Biochemist: The target is a type II toxin-antitoxin system VapC family toxin from Myxococcales, possibly just one domain of it: MRLLLDTCALLWFVDDADQLSATARQQLADGDNEVFVSVASYWEIVIKYHKGRLELPCEPDEWFSAAVAEDALLDVEAPDITALHRLGSPGEHKDPFDRLLIATASRLDLAIVTSDVRFAPYGVKVVW

The starting binder is a nanobody: EVQLVESGGGLVQAGGSLRLSCVASGIITDDTLMAWYRQPPGNERDWVATILYGITYYADSVKGRFTVSRDNAKNTLYLQMNSLEPEDTATYYCWDDRNGIWGQGTLVTVSS

Where does it sit?

Structural biologist: On a largely hydrophobic surface that includes the target's helical residues Trp43, Ile47, Leu84, His85, Pro96, Phe97, Arg99 and Leu100, with Pro79 and Ile81 in a loop. Numbering runs sequentially along each chain, without an antibody scheme. Every structure here, and every gain or loss, is a computed estimate rather than a measurement. Each trial is compared with the best design so far, the template.

Biochemist: How would you rate D97L, in the binder's CDR3: helpful, harmful or neutral?

Structural biologist: Harmful, by prediction. Asp97 lies against the target's Leu84 and forms a salt bridge with its Arg99. Leucine cannot pair with that charge, and the binder adopts another pose, with Leu97 against the target's Pro96, Phe97 and Leu100. Those hydrophobic contacts apparently don't compensate.

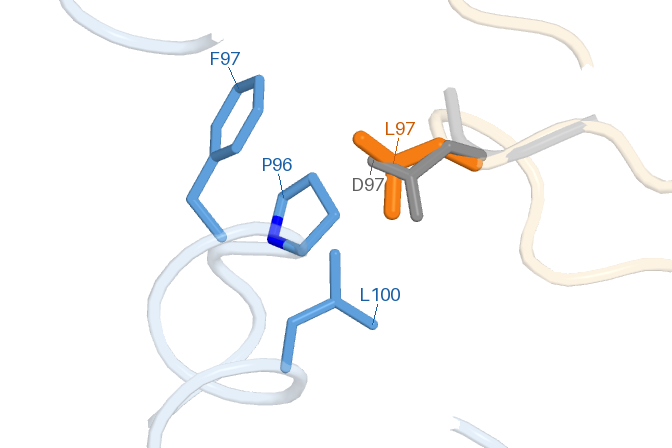
D97L near the target's Pro96, Phe97 and Leu100, with the old binder laid onto the new pose, the old side chain gray, the new one orange and target residues blue. The close-ups each come from a single predicted structure, whose polar contacts are dashed; the discussion ignores those that don't recur across predictions.

Biochemist: Should D97N be avoided?

Structural biologist: Yes, predicted binding drops sharply, and no reliable pose emerges. Asparagine keeps roughly the shape of aspartate without its charge, which suggests that the charge facing the target's Arg99 is what matters.

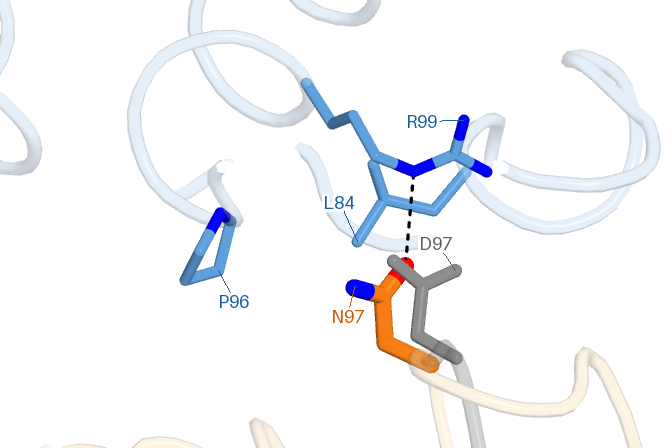
D97N with the target's Leu84, Pro96 and Arg99.

Biochemist: Does Y53L, in CDR2, enhance binding?

Structural biologist: No, it reduces predicted binding. Tyr53 rests on the target's Ile47 and Phe97, and leucine reaches both too. A flat aromatic ring may fit them better than a smaller, branched chain.

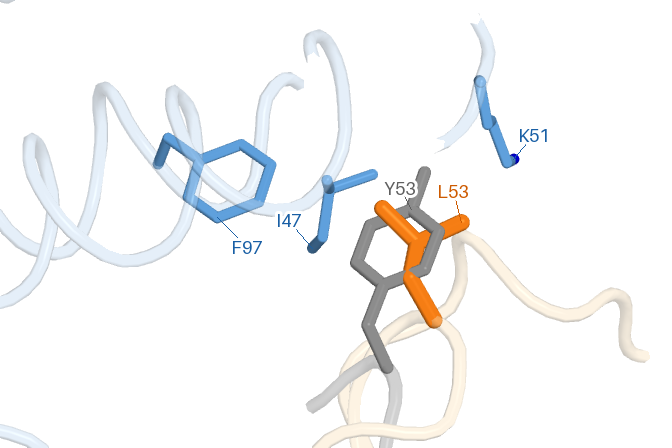
Y53L with the target's Ile47, Lys51 and Phe97.

Biochemist: What happens to predicted affinity with Y53W?

Structural biologist: It falls. Tryptophan keeps the target's Ile47 and Phe97 and adds Lys51. Elsewhere, the binder's Trp47 gains the target's Thr82, but its Tyr57 leaves the target's Pro79. The larger ring may displace the binder, so aromatic character alone seems insufficient.

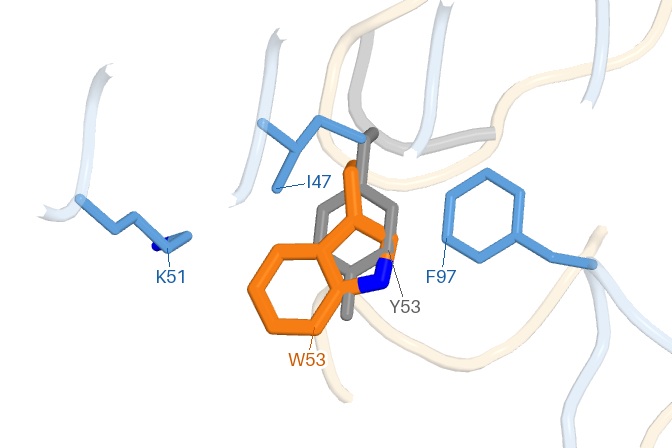
Y53W with the target's Ile47, Lys51 and Phe97.

Biochemist: How does T50I, also in CDR2, rate?

Structural biologist: It helps, in the prediction. Thr50 only grazes the target's Ile81, whereas isoleucine nestles against both Ile81 and Trp43. It is still beta-branched, but longer and nonpolar, and probably fills a hydrophobic gap. The binder's framework residues Asp46 and Trp47 also come against the target's Thr82, with Asp46 forming a hydrogen bond. T50I joins the template.

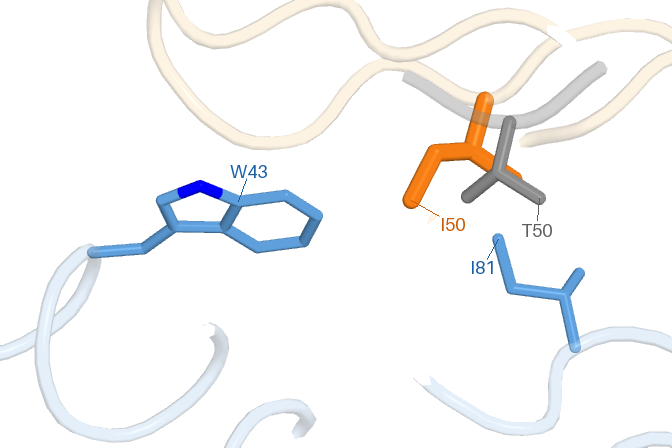
T50I with the target's Trp43 and Ile81.

Biochemist: Is L52H, in the same loop, one to avoid?

Structural biologist: Yes, predicted binding falls steeply, and the complex can't be modelled with confidence. Leu52 covers the target's Pro96 and Phe97, nonpolar partners that would presumably leave histidine's ring nitrogens unsatisfied.

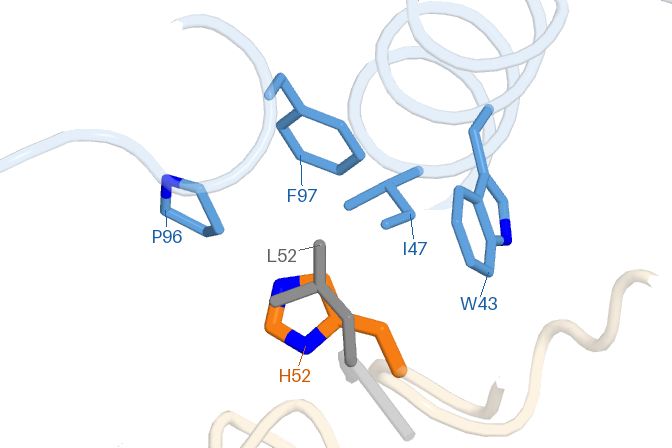
L52H with the target's Trp43, Ile47, Pro96 and Phe97.

Biochemist: Does D97Y strengthen binding?

Structural biologist: No, it is predicted to weaken it greatly, with no dependable pose. The template's Asp97 touches the target's Leu84 and Arg99, pairing with the arginine's charge. Tyrosine gives up that salt bridge and may also be too bulky.

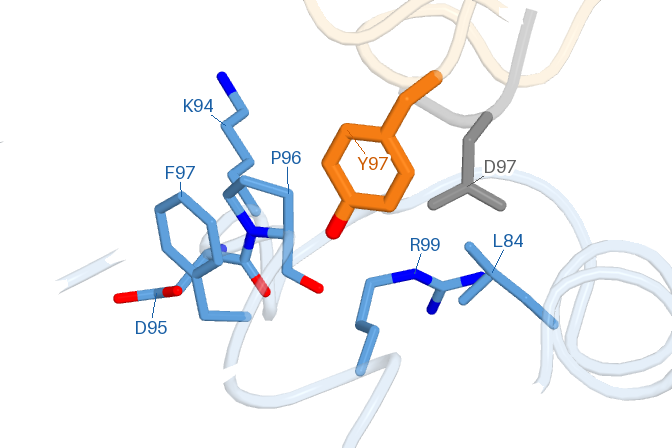
D97Y with target residues including Leu84, Pro96, Phe97 and Arg99.

Biochemist: Describe the change in predicted affinity from I55R, in CDR2.

Structural biologist: It goes down. In this template Ile55 meets the target's Trp43 and Ile47, while arginine keeps only Trp43. The binder's Leu52 gains Trp43, and its Arg98 moves away from the target's like-charged Lys94, but its Asp46 loses packing against the target's Thr82. A long, charged chain seems a poor substitute for a compact hydrophobic one here.

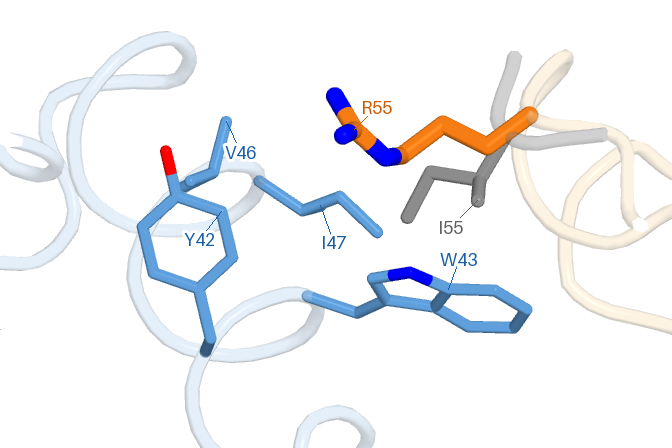
I55R with the target's Tyr42, Trp43, Val46 and Ile47.

Biochemist: Does D31T, in CDR1, help, hurt or do neither?

Structural biologist: It is predicted to help. Aspartate and threonine both merely brush the target's Pro96, so direct contacts don't explain the gain. The binder's Arg98 is no longer close to the target's Lys94, which may ease repulsion, although that also happened with I55R without a net benefit. The template now carries D31T/T50I.

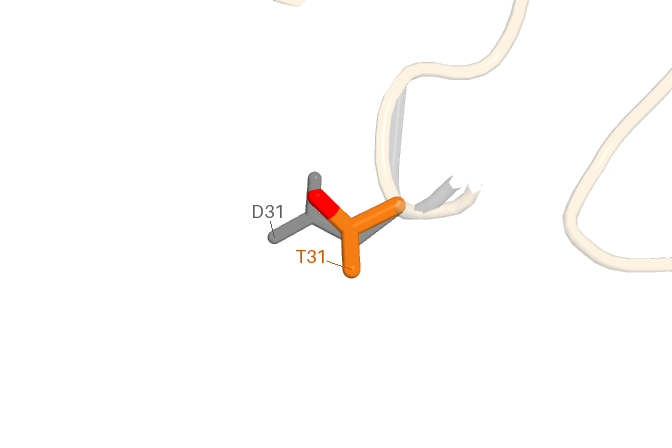
D31T, with no target residue near enough to be drawn.

Biochemist: On this template, should D97L be avoided?

Structural biologist: Yes, the predicted loss is large, and this time no convincing pose appears. Again the salt bridge to the target's Arg99 is impossible, and the two retained mutations don't appear to make it dispensable.

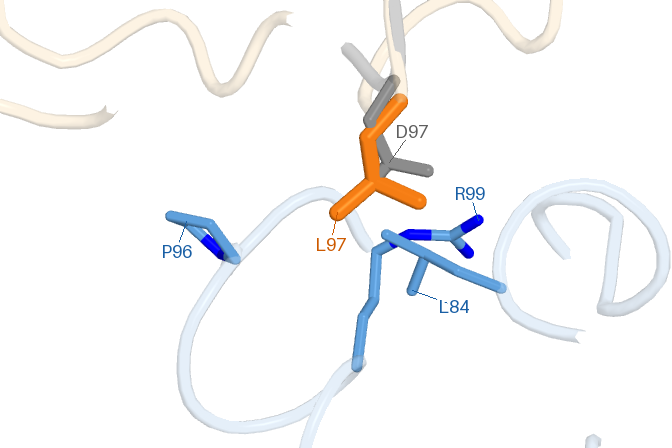
D97L, with the variant laid onto the earlier design's pose, beside the target's Leu84, Pro96 and Arg99.

Biochemist: Does R98S, next door in CDR3, improve binding?

Structural biologist: No, it greatly reduces predicted binding. Arg98 makes only glancing contact with the target's Lys94, and serine does the same with Lys94 and Pro90. The binder's Asp46 loses its packing on the target's Thr82, but these changes hardly explain so large a drop. Arginine might support the loop's own shape.

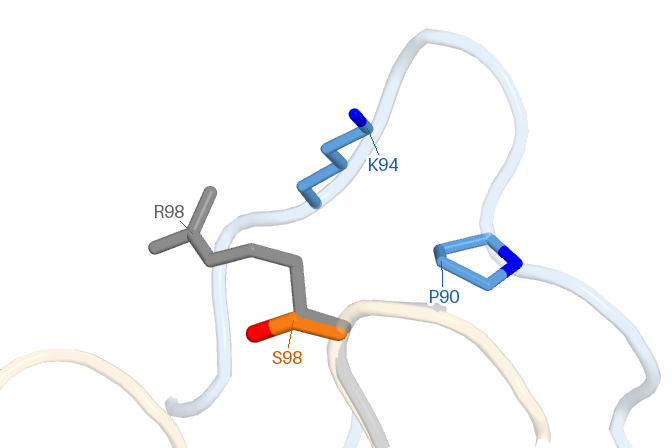
R98S with the target's Pro90 and Lys94.

Biochemist: How does predicted affinity respond to I50F?

Structural biologist: It declines. Phenylalanine touches the target's Trp43 and Ile81, as isoleucine does, but the binder's Leu33 comes off the target's Pro96, and its Asp46 no longer rests against Thr82. I infer a space that threonine underfills and phenylalanine overfills.

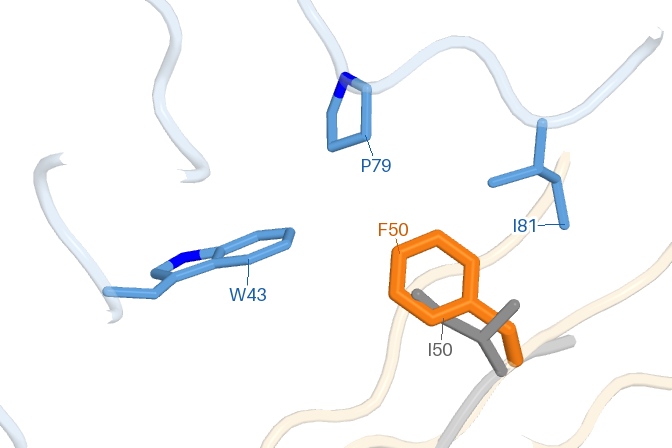
I50F with the target's Trp43, Pro79 and Ile81.

Biochemist: How would you rate Y57V, in CDR2?

Structural biologist: It hurts badly in the prediction, leaving the binder's placement uncertain. Tyr57 spreads across the target's Trp43, Ala78 and Pro79. Aromatic rings sit well against tryptophan and proline, and valine is probably too short to span them.

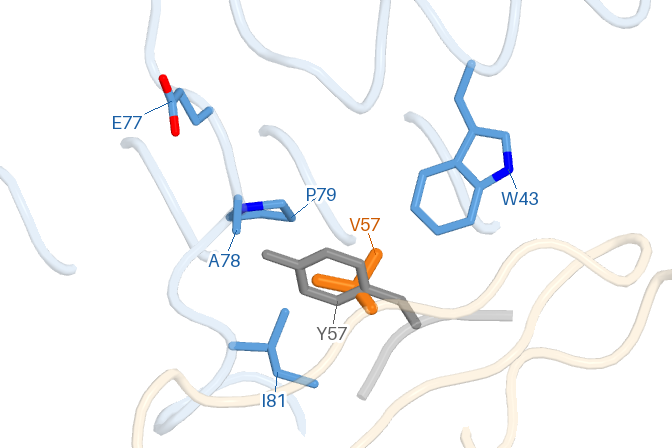
Y57V with the target's Trp43, Glu77, Ala78, Pro79 and Ile81.

Biochemist: Should Y53W be avoided on the current template?

Structural biologist: Yes, predicted binding drops much further than it did before, and no trustworthy pose remains. Tyr53 now reaches the target's Lys51 as well as Ile47 and Phe97, so the contact tryptophan once added is already there. Its extra bulk may simply be hard to accommodate.

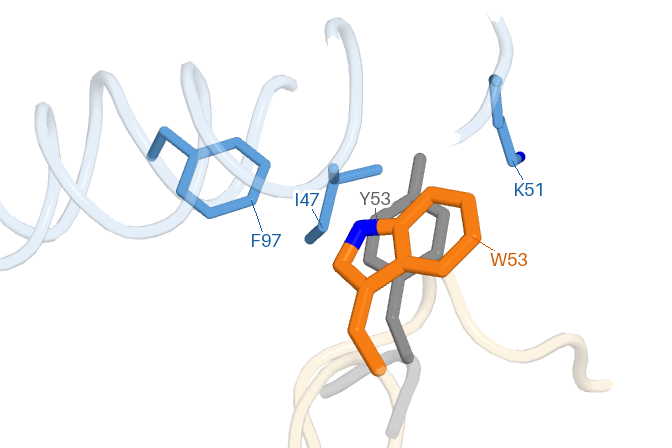
Y53W on the D31T/T50I template, with the target's Ile47, Lys51 and Phe97.

Biochemist: Does D97Q enhance binding?

Structural biologist: No, predicted binding is far weaker, without a well-defined pose. Glutamine can form hydrogen bonds but cannot replace aspartate's salt bridge to the target's Arg99. Leucine, asparagine, tyrosine and glutamine differ widely, yet all lack the negative charge, which is the likeliest common cause.

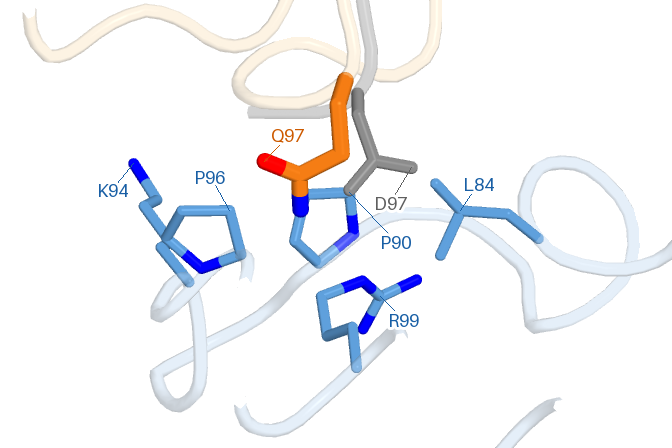
D97Q with the target's Leu84, Pro90, Lys94, Pro96 and Arg99.

Biochemist: What does L33Y, in CDR1, do to predicted affinity?

Structural biologist: It falls heavily, and the binder has no credible placement. Leu33 tucks among the target's Leu84, Pro96 and Leu100. That hydrophobic cluster probably lacks room for a long ring tipped with a hydroxyl.

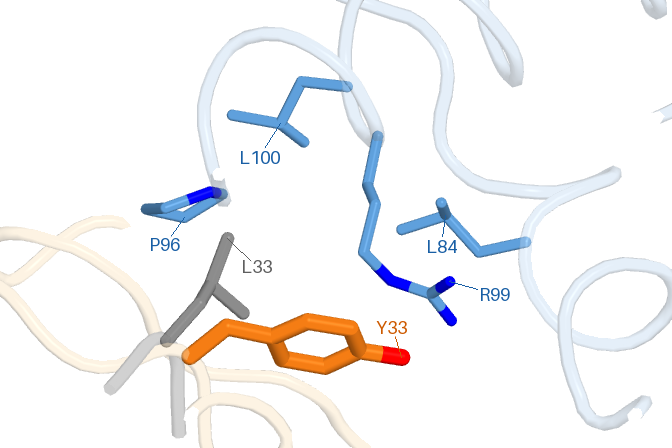
L33Y with the target's Leu84, Pro96, Arg99 and Leu100.

Biochemist: And I55V: helpful, harmful or neutral?

Structural biologist: Very harmful, by prediction. Valine still touches the target's Trp43, as Ile55 does. The binder's Leu52 gains Trp43, and its Asp46 loses packing against the target's Thr82. Both shifts also occur with arginine, so isoleucine's exact shape may help seat the binder, but the contacts don't account for such a loss from one carbon fewer.

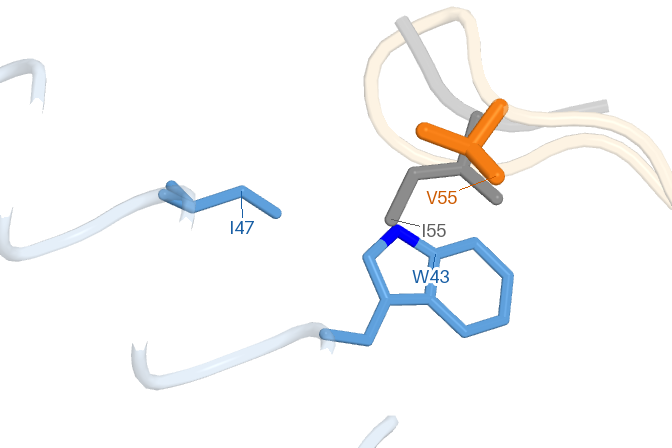
I55V with the target's Trp43 and Ile47.

Biochemist: Which design comes out best overall?

Structural biologist: D31T/T50I, which is predicted to bind far better than the start, although confidence in its interface is only moderate. Its sequence is: EVQLVESGGGLVQAGGSLRLSCVASGIITDTTLMAWYRQPPGNERDWVAIILYGITYYADSVKGRFTVSRDNAKNTLYLQMNSLEPEDTATYYCWDDRNGIWGQGTLVTVSS

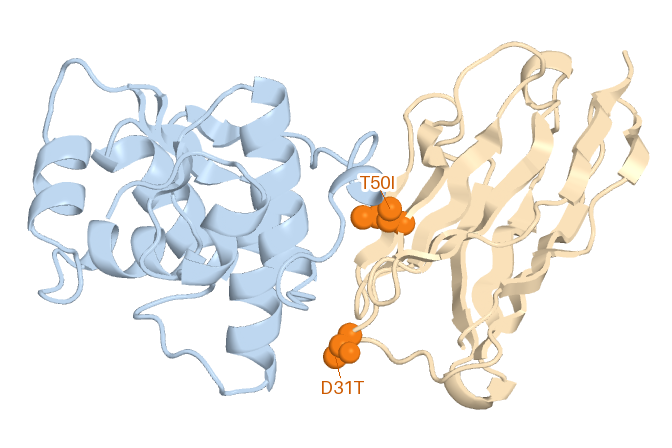
The whole final complex, with the target pale blue, the binder pale orange and the side chains changed by D31T/T50I as orange spheres.

Biochemist: So what does this target want from a binder?

Structural biologist: The predictions favor a closely fitted hydrophobic surface with a well-placed negative charge, the binder's Asp97, opposite the target's Arg99. They favor leucine at binder position 33 for the target's Leu84, Pro96 and Leu100, and at 52 for its Pro96 and Phe97. Isoleucine suits 50 and 55, around the target's Trp43, while tyrosine suits 53, over its Ile47, Lys51 and Phe97, and 57, over its Trp43, Ala78 and Pro79. At the margin, threonine beats aspartate at 31 and arginine beats serine at 98, for less clear reasons.

The binder's Tyr37, Asp46, Trp47, Trp95 and Trp102 together cover the target's Ile81, Thr82 and His85, with Tyr37 hydrogen-bonded to the Ile81 backbone, but no trial varies them.

The predictions argue against neutralizing binder position 97, putting histidine at 52 or arginine at 55, enlarging 33 or 53, going beyond isoleucine's size at 50, and shrinking 53, 55 or 57.